# Reviewing a minibinder for the catalytic subunit of molybdopterin synthase

A tryptophan on a strand of the target, lying against both of the binder's contacting helices, is the most distinctive residue of this site. The target is the catalytic subunit of a bacterial molybdopterin synthase, and the binder has 81 residues. All structures and binding effects described here are computed, and none has been measured.

Target sequence: MKSVLPSTPIVTLKPKIEDSFAITFAPLSLEEIHALADDSANGAVVVMSGMVRNQTDGKPVVSLEYQAYEPMALRVFYQIAADIRSAWPAVNRVVIHHRIGRLQVGQISVLVAIGCPHRSEAFAACRYAIDTLKHNAPIWKKEHWQDGSSTWVSIGACEQSGQNC

Starting binder: QSKSMRQFERLLKRYMRLEKKVFELEEEPDEDKEDEAEEEIDELEEDIREFKRKNPGFKKLAKRLMKVTKMLKGYLEEIRQ

Predicted starting complex, target first:
Amino acid sequence: MKSVLPSTPIVTLKPKIEDSFAITFAPLSLEEIHALADDSANGAVVVMSGMVRNQTDGKPVVSLEYQAYEPMALRVFYQIAADIRSAWPAVNRVVIHHRIGRLQVGQISVLVAIGCPHRSEAFAACRYAIDTLKHNAPIWKKEHWQDGSSTWVSIGACEQSGQNC
Amino acid sequence: QSKSMRQFERLLKRYMRLEKKVFELEEEPDEDKEDEAEEEIDELEEDIREFKRKNPGFKKLAKRLMKVTKMLKGYLEEIRQ
């Protein structure tokens, strides 16, 4: 898997006041995430919702467990937002909330929302955010199977489509 | 749990402990502890490479762990400047 190193030192990054980033044990809310990305200047808010599915490769999944060290994960989110603004300067809201702990099928594991005056940049930035998060964020997923076994699984988007995502 | 899964979990726990160490060093710099952390990161990288070679079924997980371990080394280098 190819790694994209940040162009701005991650240690010195601070979140912008208009952005919102979270690693939380609490359930995620679509209404809340949309509101955090909304602004009178935004003609577009694009939201991507990552959901716990009932199977992986045909094998029934009972539940998922996500683990992360919050400060490290947040630094990666800050870098994603910085990269987004470098690529799409009109984006004015970047929201990334990831749930950790044990989740059941149908629950939301991650919400990404991008607020922007125009939809084209919002779609592009949202796609970049979720793909980059799945490649670079140190967030770990353990699947619990119907047969009582469990295994760690990769959450990277490139693994679903090969190395050239 | 399989033997390979337990080995992966031990590597992941080592990585997570190093995350905490590096962030503690950001708050309270200490050159000796920075040297120690760098050595521990290098050792972890070698152990991840060996784990990947011995465990083809964990290739994707091992590559991911290597990626974030290298990112953590980069953070430590930025702290040390």

That tryptophan is target W140. Binder F8 and L12, on helix 1, touch both it and target W152, while binder R64, L65 and V68 meet it from helix 3. Farther along, both helices reach the target helix carrying M72 and R75. Each trial modifies the incumbent, the best design so far, and is compared with it.

## 1. Y75->W and E78->F

These helix 3 substitutions bring a predicted loss. Binder W75 keeps the tyrosine's contacts with target I10 and M72 and also reaches target R75. Binder E78 lies against target P9 and hydrogen-bonds to the backbone of I10, whereas F78 finds no lasting partner. Phenylalanine cannot accept that bond, which may explain the loss, though the bulkier tryptophan could contribute.

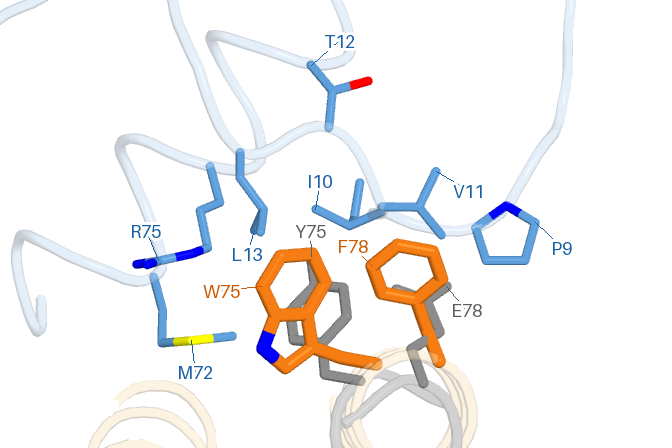
Y75->W and E78->F near target I10, M72 and R75, with old side chains gray, new ones orange and target residues blue. In every panel, a dashed line is a polar contact in that particular model; a bond that most other predictions lack is treated as absent in the text.

## 2. K20->Q and Y75->H

Predicted binding is much weaker with this pair. On helix 1, Q20 rests against target Y69 just as the lysine does. Binder H75 touches and hydrogen-bonds to target R75 but gives up the tyrosine's contacts with target I10 and M72. A smaller, more polar ring probably covers these nonpolar groups poorly, although the charge removed at binder position 20 may also count.

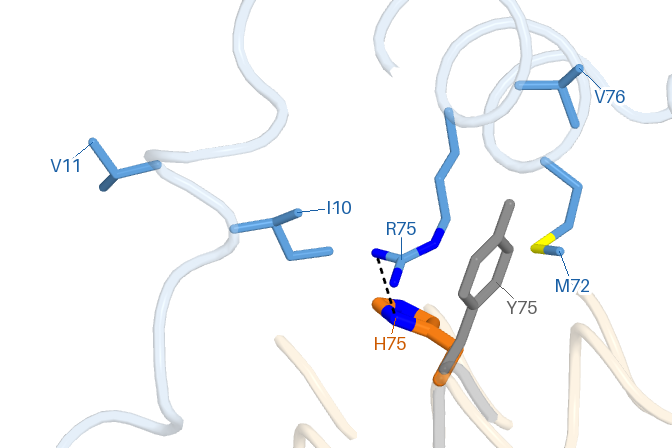
Y75->H with target I10, M72 and R75.

## 3. Q1->W and Y75->S

Together these are predicted to be severely damaging. Neither residue at the binder's N-terminus engages the target consistently. Binder S75 leaves target I10 and M72 and only grazes P6, while binder V68 loses target P138. Removing the ring is the likelier cause, since serine is too small to replace its nonpolar surface.

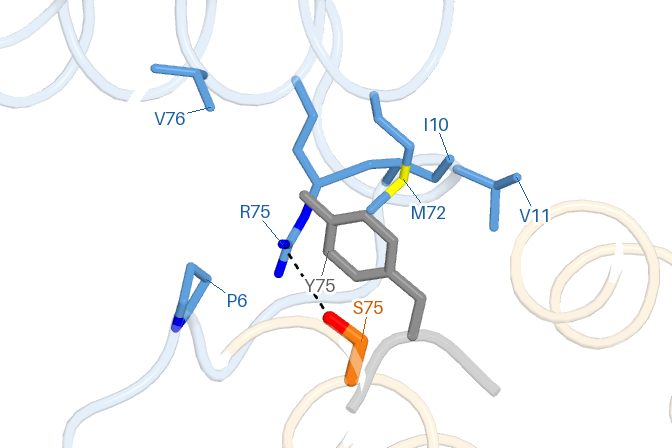
Y75->S with target P6, I10 and M72.

## 4. E19->Y and K60->N

The result is a large predicted loss. In the incumbent, E19 on helix 1 sits against target Y69 and M72, and K60 on helix 3 merely brushes target S154 and E159. The variant cannot be placed reliably, so its contacts are unknown. A rigid ring may fit badly in the glutamate's space, but the two substitutions cannot be separated.

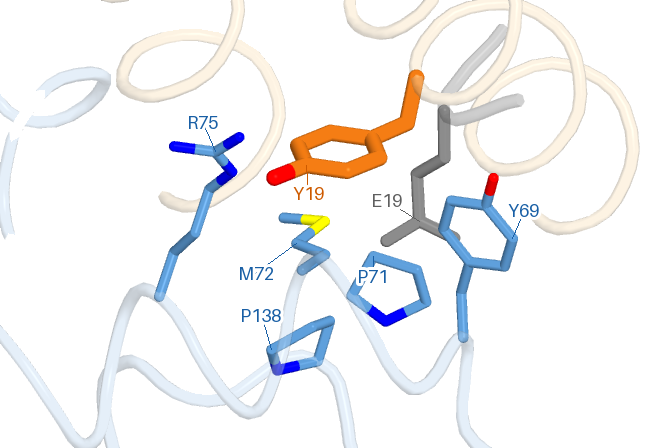
E19->Y with target Y69, M72 and P138.

## 5. M16->T and M71->I

This pair is predicted to improve binding, and the variant becomes the incumbent. On helix 1, T16 gives up the methionine's contact with target Q67. On helix 3, I71 meets target N136, where the methionine meets target M72. Binder Y75 gains a hydrogen bond to target R75, while binder K67 loses one to N136. Compact isoleucine may let helix 3 settle better, but this mixed exchange does not clearly explain the gain.

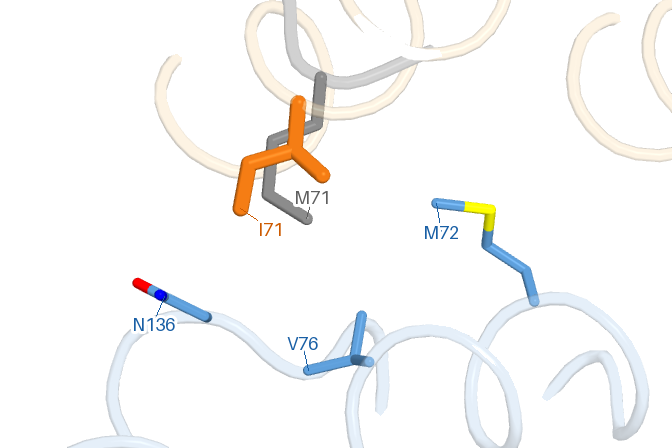
M71->I with target M72, V76 and N136.

## 6. E26->K and E78->Q

Predicted affinity is lower after these substitutions. Binder E26, on helix 1, forms a salt bridge with target R75; K26 has no persistent contact and brings a like charge toward the arginine. Binder Q78 hydrogen-bonds to target R75 instead of the I10 backbone. Binder Y75 loses its bond to that arginine, though binder K67 regains target N136. Removing two acids near a positive residue plausibly accounts for the loss.

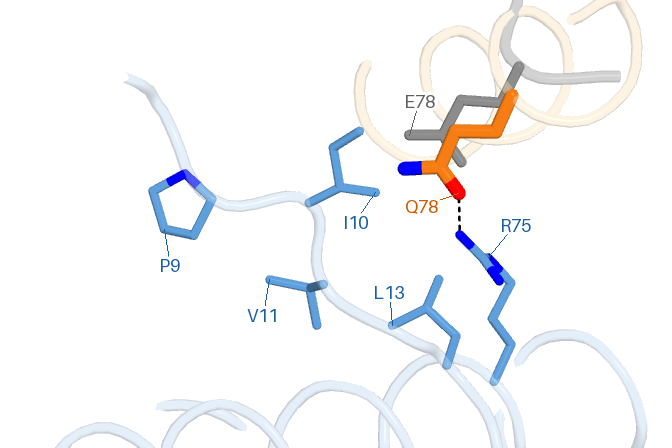
E78->Q with target P9, I10 and R75.

## 7. E19->K and E26->Q

These helix 1 substitutions are predicted to impair binding severely. The incumbent's glutamates contact target Y69 and M72 from position 19 and target R75 from position 26, but the variant has no trustworthy placement. Glutamine cannot form a salt bridge, and lysine makes this stretch more positive still, so poorer charge matching is a reasonable inference.

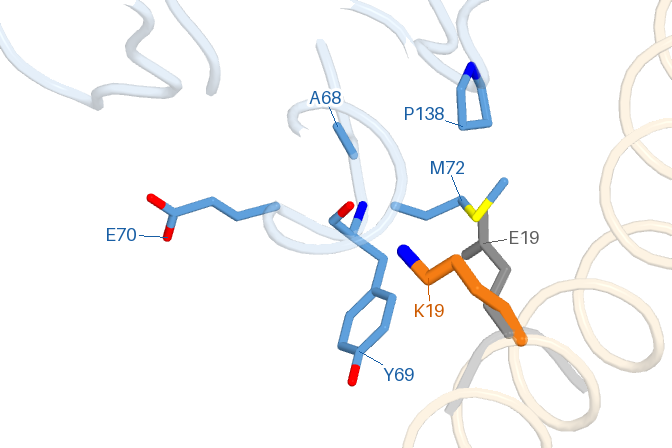
E19->K with target Y69, E70 and M72, the variant laid onto the earlier design's pose.

## 8. F8->M and E26->Q

A large predicted loss follows, and the binder shifts on the target. Binder M8 holds neither target W140 nor W152, both of which the phenylalanine touches. Binder Q26 only skims target P9, with the salt bridge gone. Binder F23 and Y75 lose interactions with target R75, and binder E78 loses its backbone bond to target I10. Weakening both ends of the interface probably lets the binder slip.

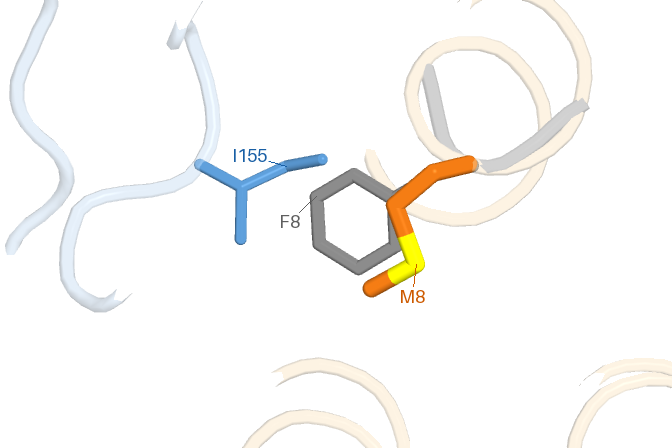
F8->M with target I155, the old binder laid onto the new pose.

## 9. Q1->M and R64->K

This combination yields a predicted gain and is carried forward. Binder position 1 still has no regular partner. On helix 3, R64 hydrogen-bonds to the backbone of target K134, A137 and I139 and touches W140 and I155. Binder K64 keeps K134, A137 and W140 and adds H135, dropping I139 and I155. Either basic side chain can donate hydrogen bonds to backbone carbonyls, and the contacts offer no clear reason for the improvement.

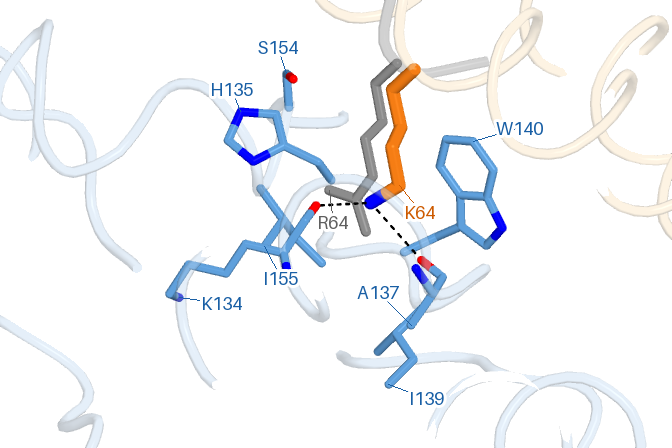
R64->K with target K134, H135, A137 and W140.

## 10. E9->M and E78->N

With these substitutions, predicted binding is far weaker. Binder M9, on helix 1, still touches target W152 but cannot reproduce the glutamate's hydrogen bond to it or the salt bridge with target K142. Binder M5, F8 and L12 also lose contacts along that strand. The shorter N78 touches target V11 but forfeits the glutamate's bonds to the I10 and V11 backbone. Both acids may help hold the binder in register.

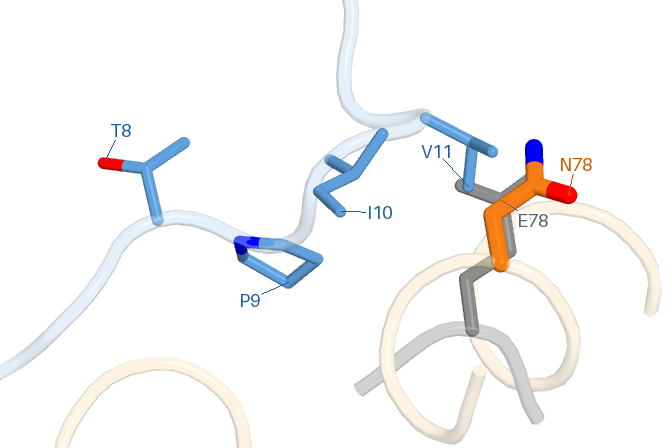
E78->N with target P9, I10 and V11.

## 11. M5->Q and K67->R

The pair is predicted to be advantageous and joins the incumbent. Binder Q5, on helix 1, retains the methionine's contacts with target T151 and W152 and adds a hydrogen bond to the W152 backbone. On helix 3, K67 scarcely reaches target H135 and N136, whereas R67 lies against both and hydrogen-bonds to N136. The amide and guanidinium groups seem to repay the loss of binder E9's bond to target W152, though their separate shares are unknown.

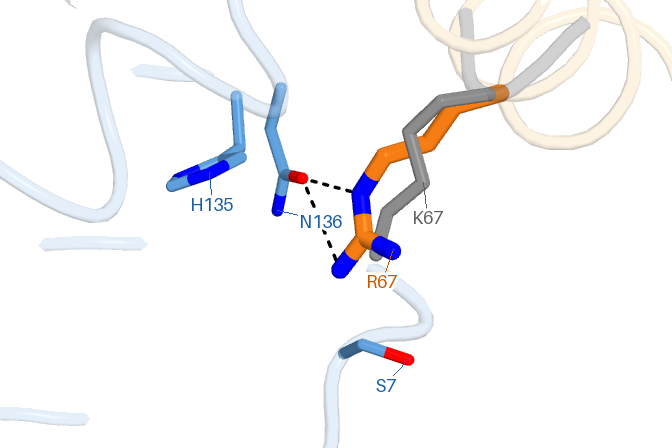
K67->R with target H135 and N136.

## 12. M1->F and E19->R

Predicted affinity is much lower for this variant. Binder F1 loses the methionine's faint contact with target S150 and W152. Binder R19 still touches target Y69 and M72, but binder F23 loses Y69, and binder Q5 loses target T151 and its bond to the W152 backbone. Occupying position 19 is apparently not enough: the arginine's length or charge may displace helix 1.

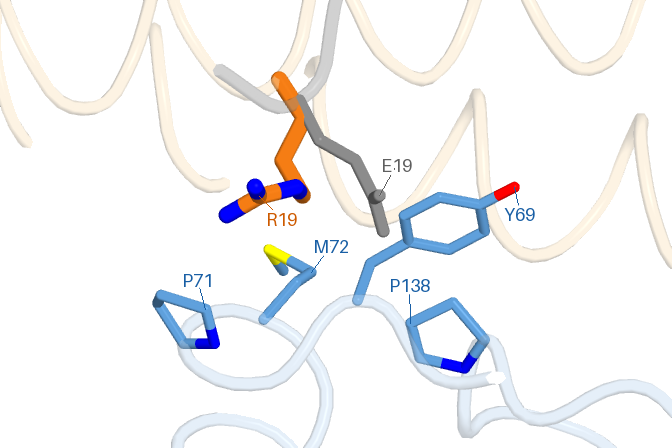
E19->R with target Y69, P71 and M72.

## 13. E19->Y and L72->W

These larger aromatics are predicted to be very damaging. Binder Y19 leaves target M72 and hardly reaches Y69. On helix 3, binder W72 makes firmer contact with target M72 than the leucine does, yet binder F23 loses that methionine and binder E9 loses its salt bridge with target K142. Crowding could be responsible. Tyrosine at position 19 has now accompanied a large predicted loss with two different partners, which casts suspicion on it.

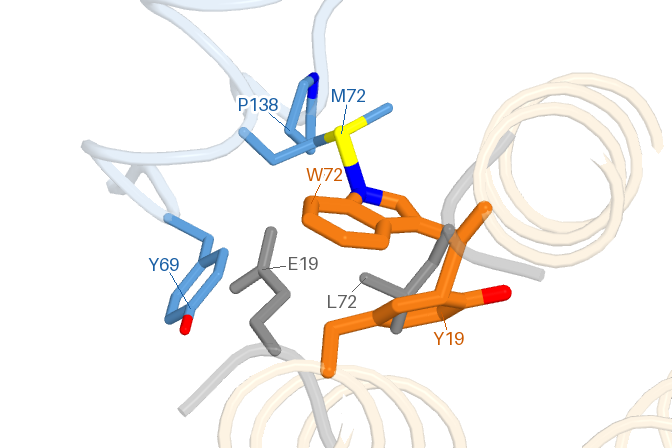
E19->Y and L72->W with target Y69, M72 and P138.

## 14. F8->R and V68->P

The substitutions produce a large predicted loss, and no dependable placement emerges. In the incumbent, binder F8 covers target W140 and W152, and binder V68 covers target P138 and W140. Arginine brings a charge into this largely nonpolar patch, while proline lacks the backbone hydrogen that helix 3 needs for regular bonding. Either could be enough.

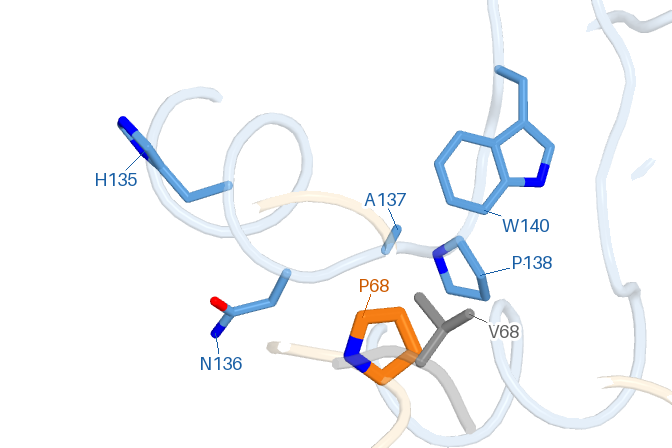
V68->P with target A137, P138 and W140.

## 15. Q5->I and F23->M

This helix 1 pair is predicted to impair binding. Binder I5 lets go of target T151 and W152, including the backbone hydrogen bond, although binder E9 recovers its own bond to W152. Binder M23 keeps the phenylalanine's contacts with target Y69, P71 and M72 but not R75. A branched side chain at position 5 may lack reach, and a flexible one at 23 may cover less than a ring.

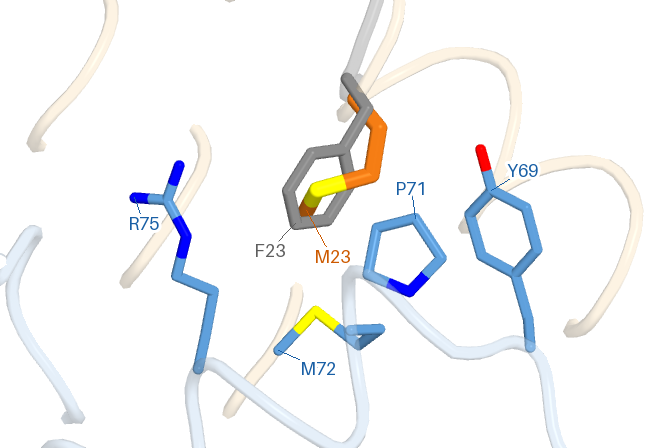
F23->M with target Y69, P71, M72 and R75.

## 16. K64->R and V68->T

These substitutions are predicted to be tolerated, with essentially no change, so the incumbent stands. Binder R64 keeps the lysine's contact with target W140 and its backbone bonds, which here include I139 alongside K134 and A137, and adds I155. Binder T68, shaped much like valine, still meets target P138 and W140. Both replacements appear to fill the same roles, though opposing effects could cancel.

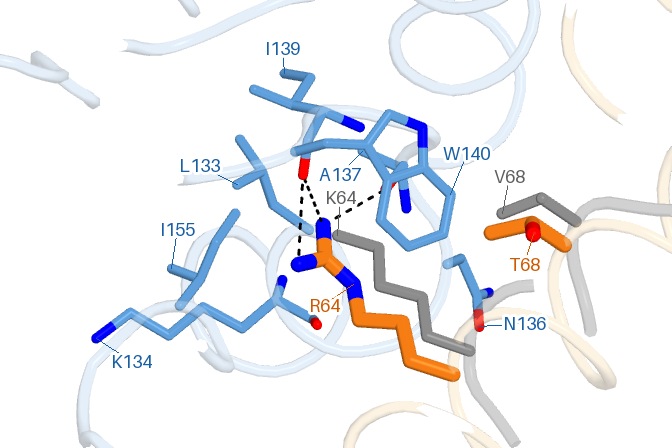
K64->R and V68->T with target K134, A137, I139 and W140.

## What the predictions favor

The best design is that of trial 11, with much stronger predicted binding than the start. It carries Q1->M, M5->Q, M16->T, R64->K, K67->R and M71->I.

Final binder: MSKSQRQFERLLKRYTRLEKKVFELEEEPDEDKEDEAEEEIDELEEDIREFKRKNPGFKKLAKKLMRVTKILKGYLEEIRQ

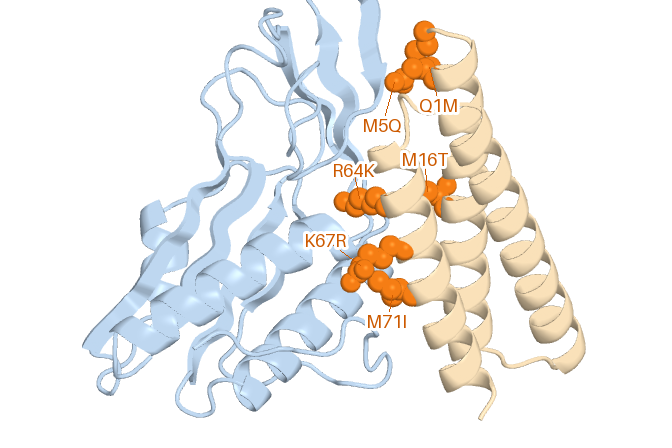
The whole final complex, with the target pale blue, the binder pale orange and side chains that differ from the start as orange spheres.

Because substitutions come in pairs, preferences at single positions are inferences. The predictions favor nonpolar cover over target W140 and W152, supplied by binder F8, L12, L61, L65 and V68, with threonine apparently acceptable at 68. Around target M72 and R75, they favor binder F23 and Y75, with E19 against target Y69 and M72.

Polar groups complete the fit. The favored binder has glutamates at 9 and 26 for target K142 and R75, and at 78 beside target V11. It has lysine or arginine at 64 for the backbone of target K134, A137 and I139, glutamine at 5 for the W152 backbone, and arginine at 67 for target N136.

The predictions argue against replacing those glutamates, especially with basic or bulky residues at binder position 19. They also disfavor losing the ring at 8, shrinking the side chain at 75, and putting proline at 68 within helix 3.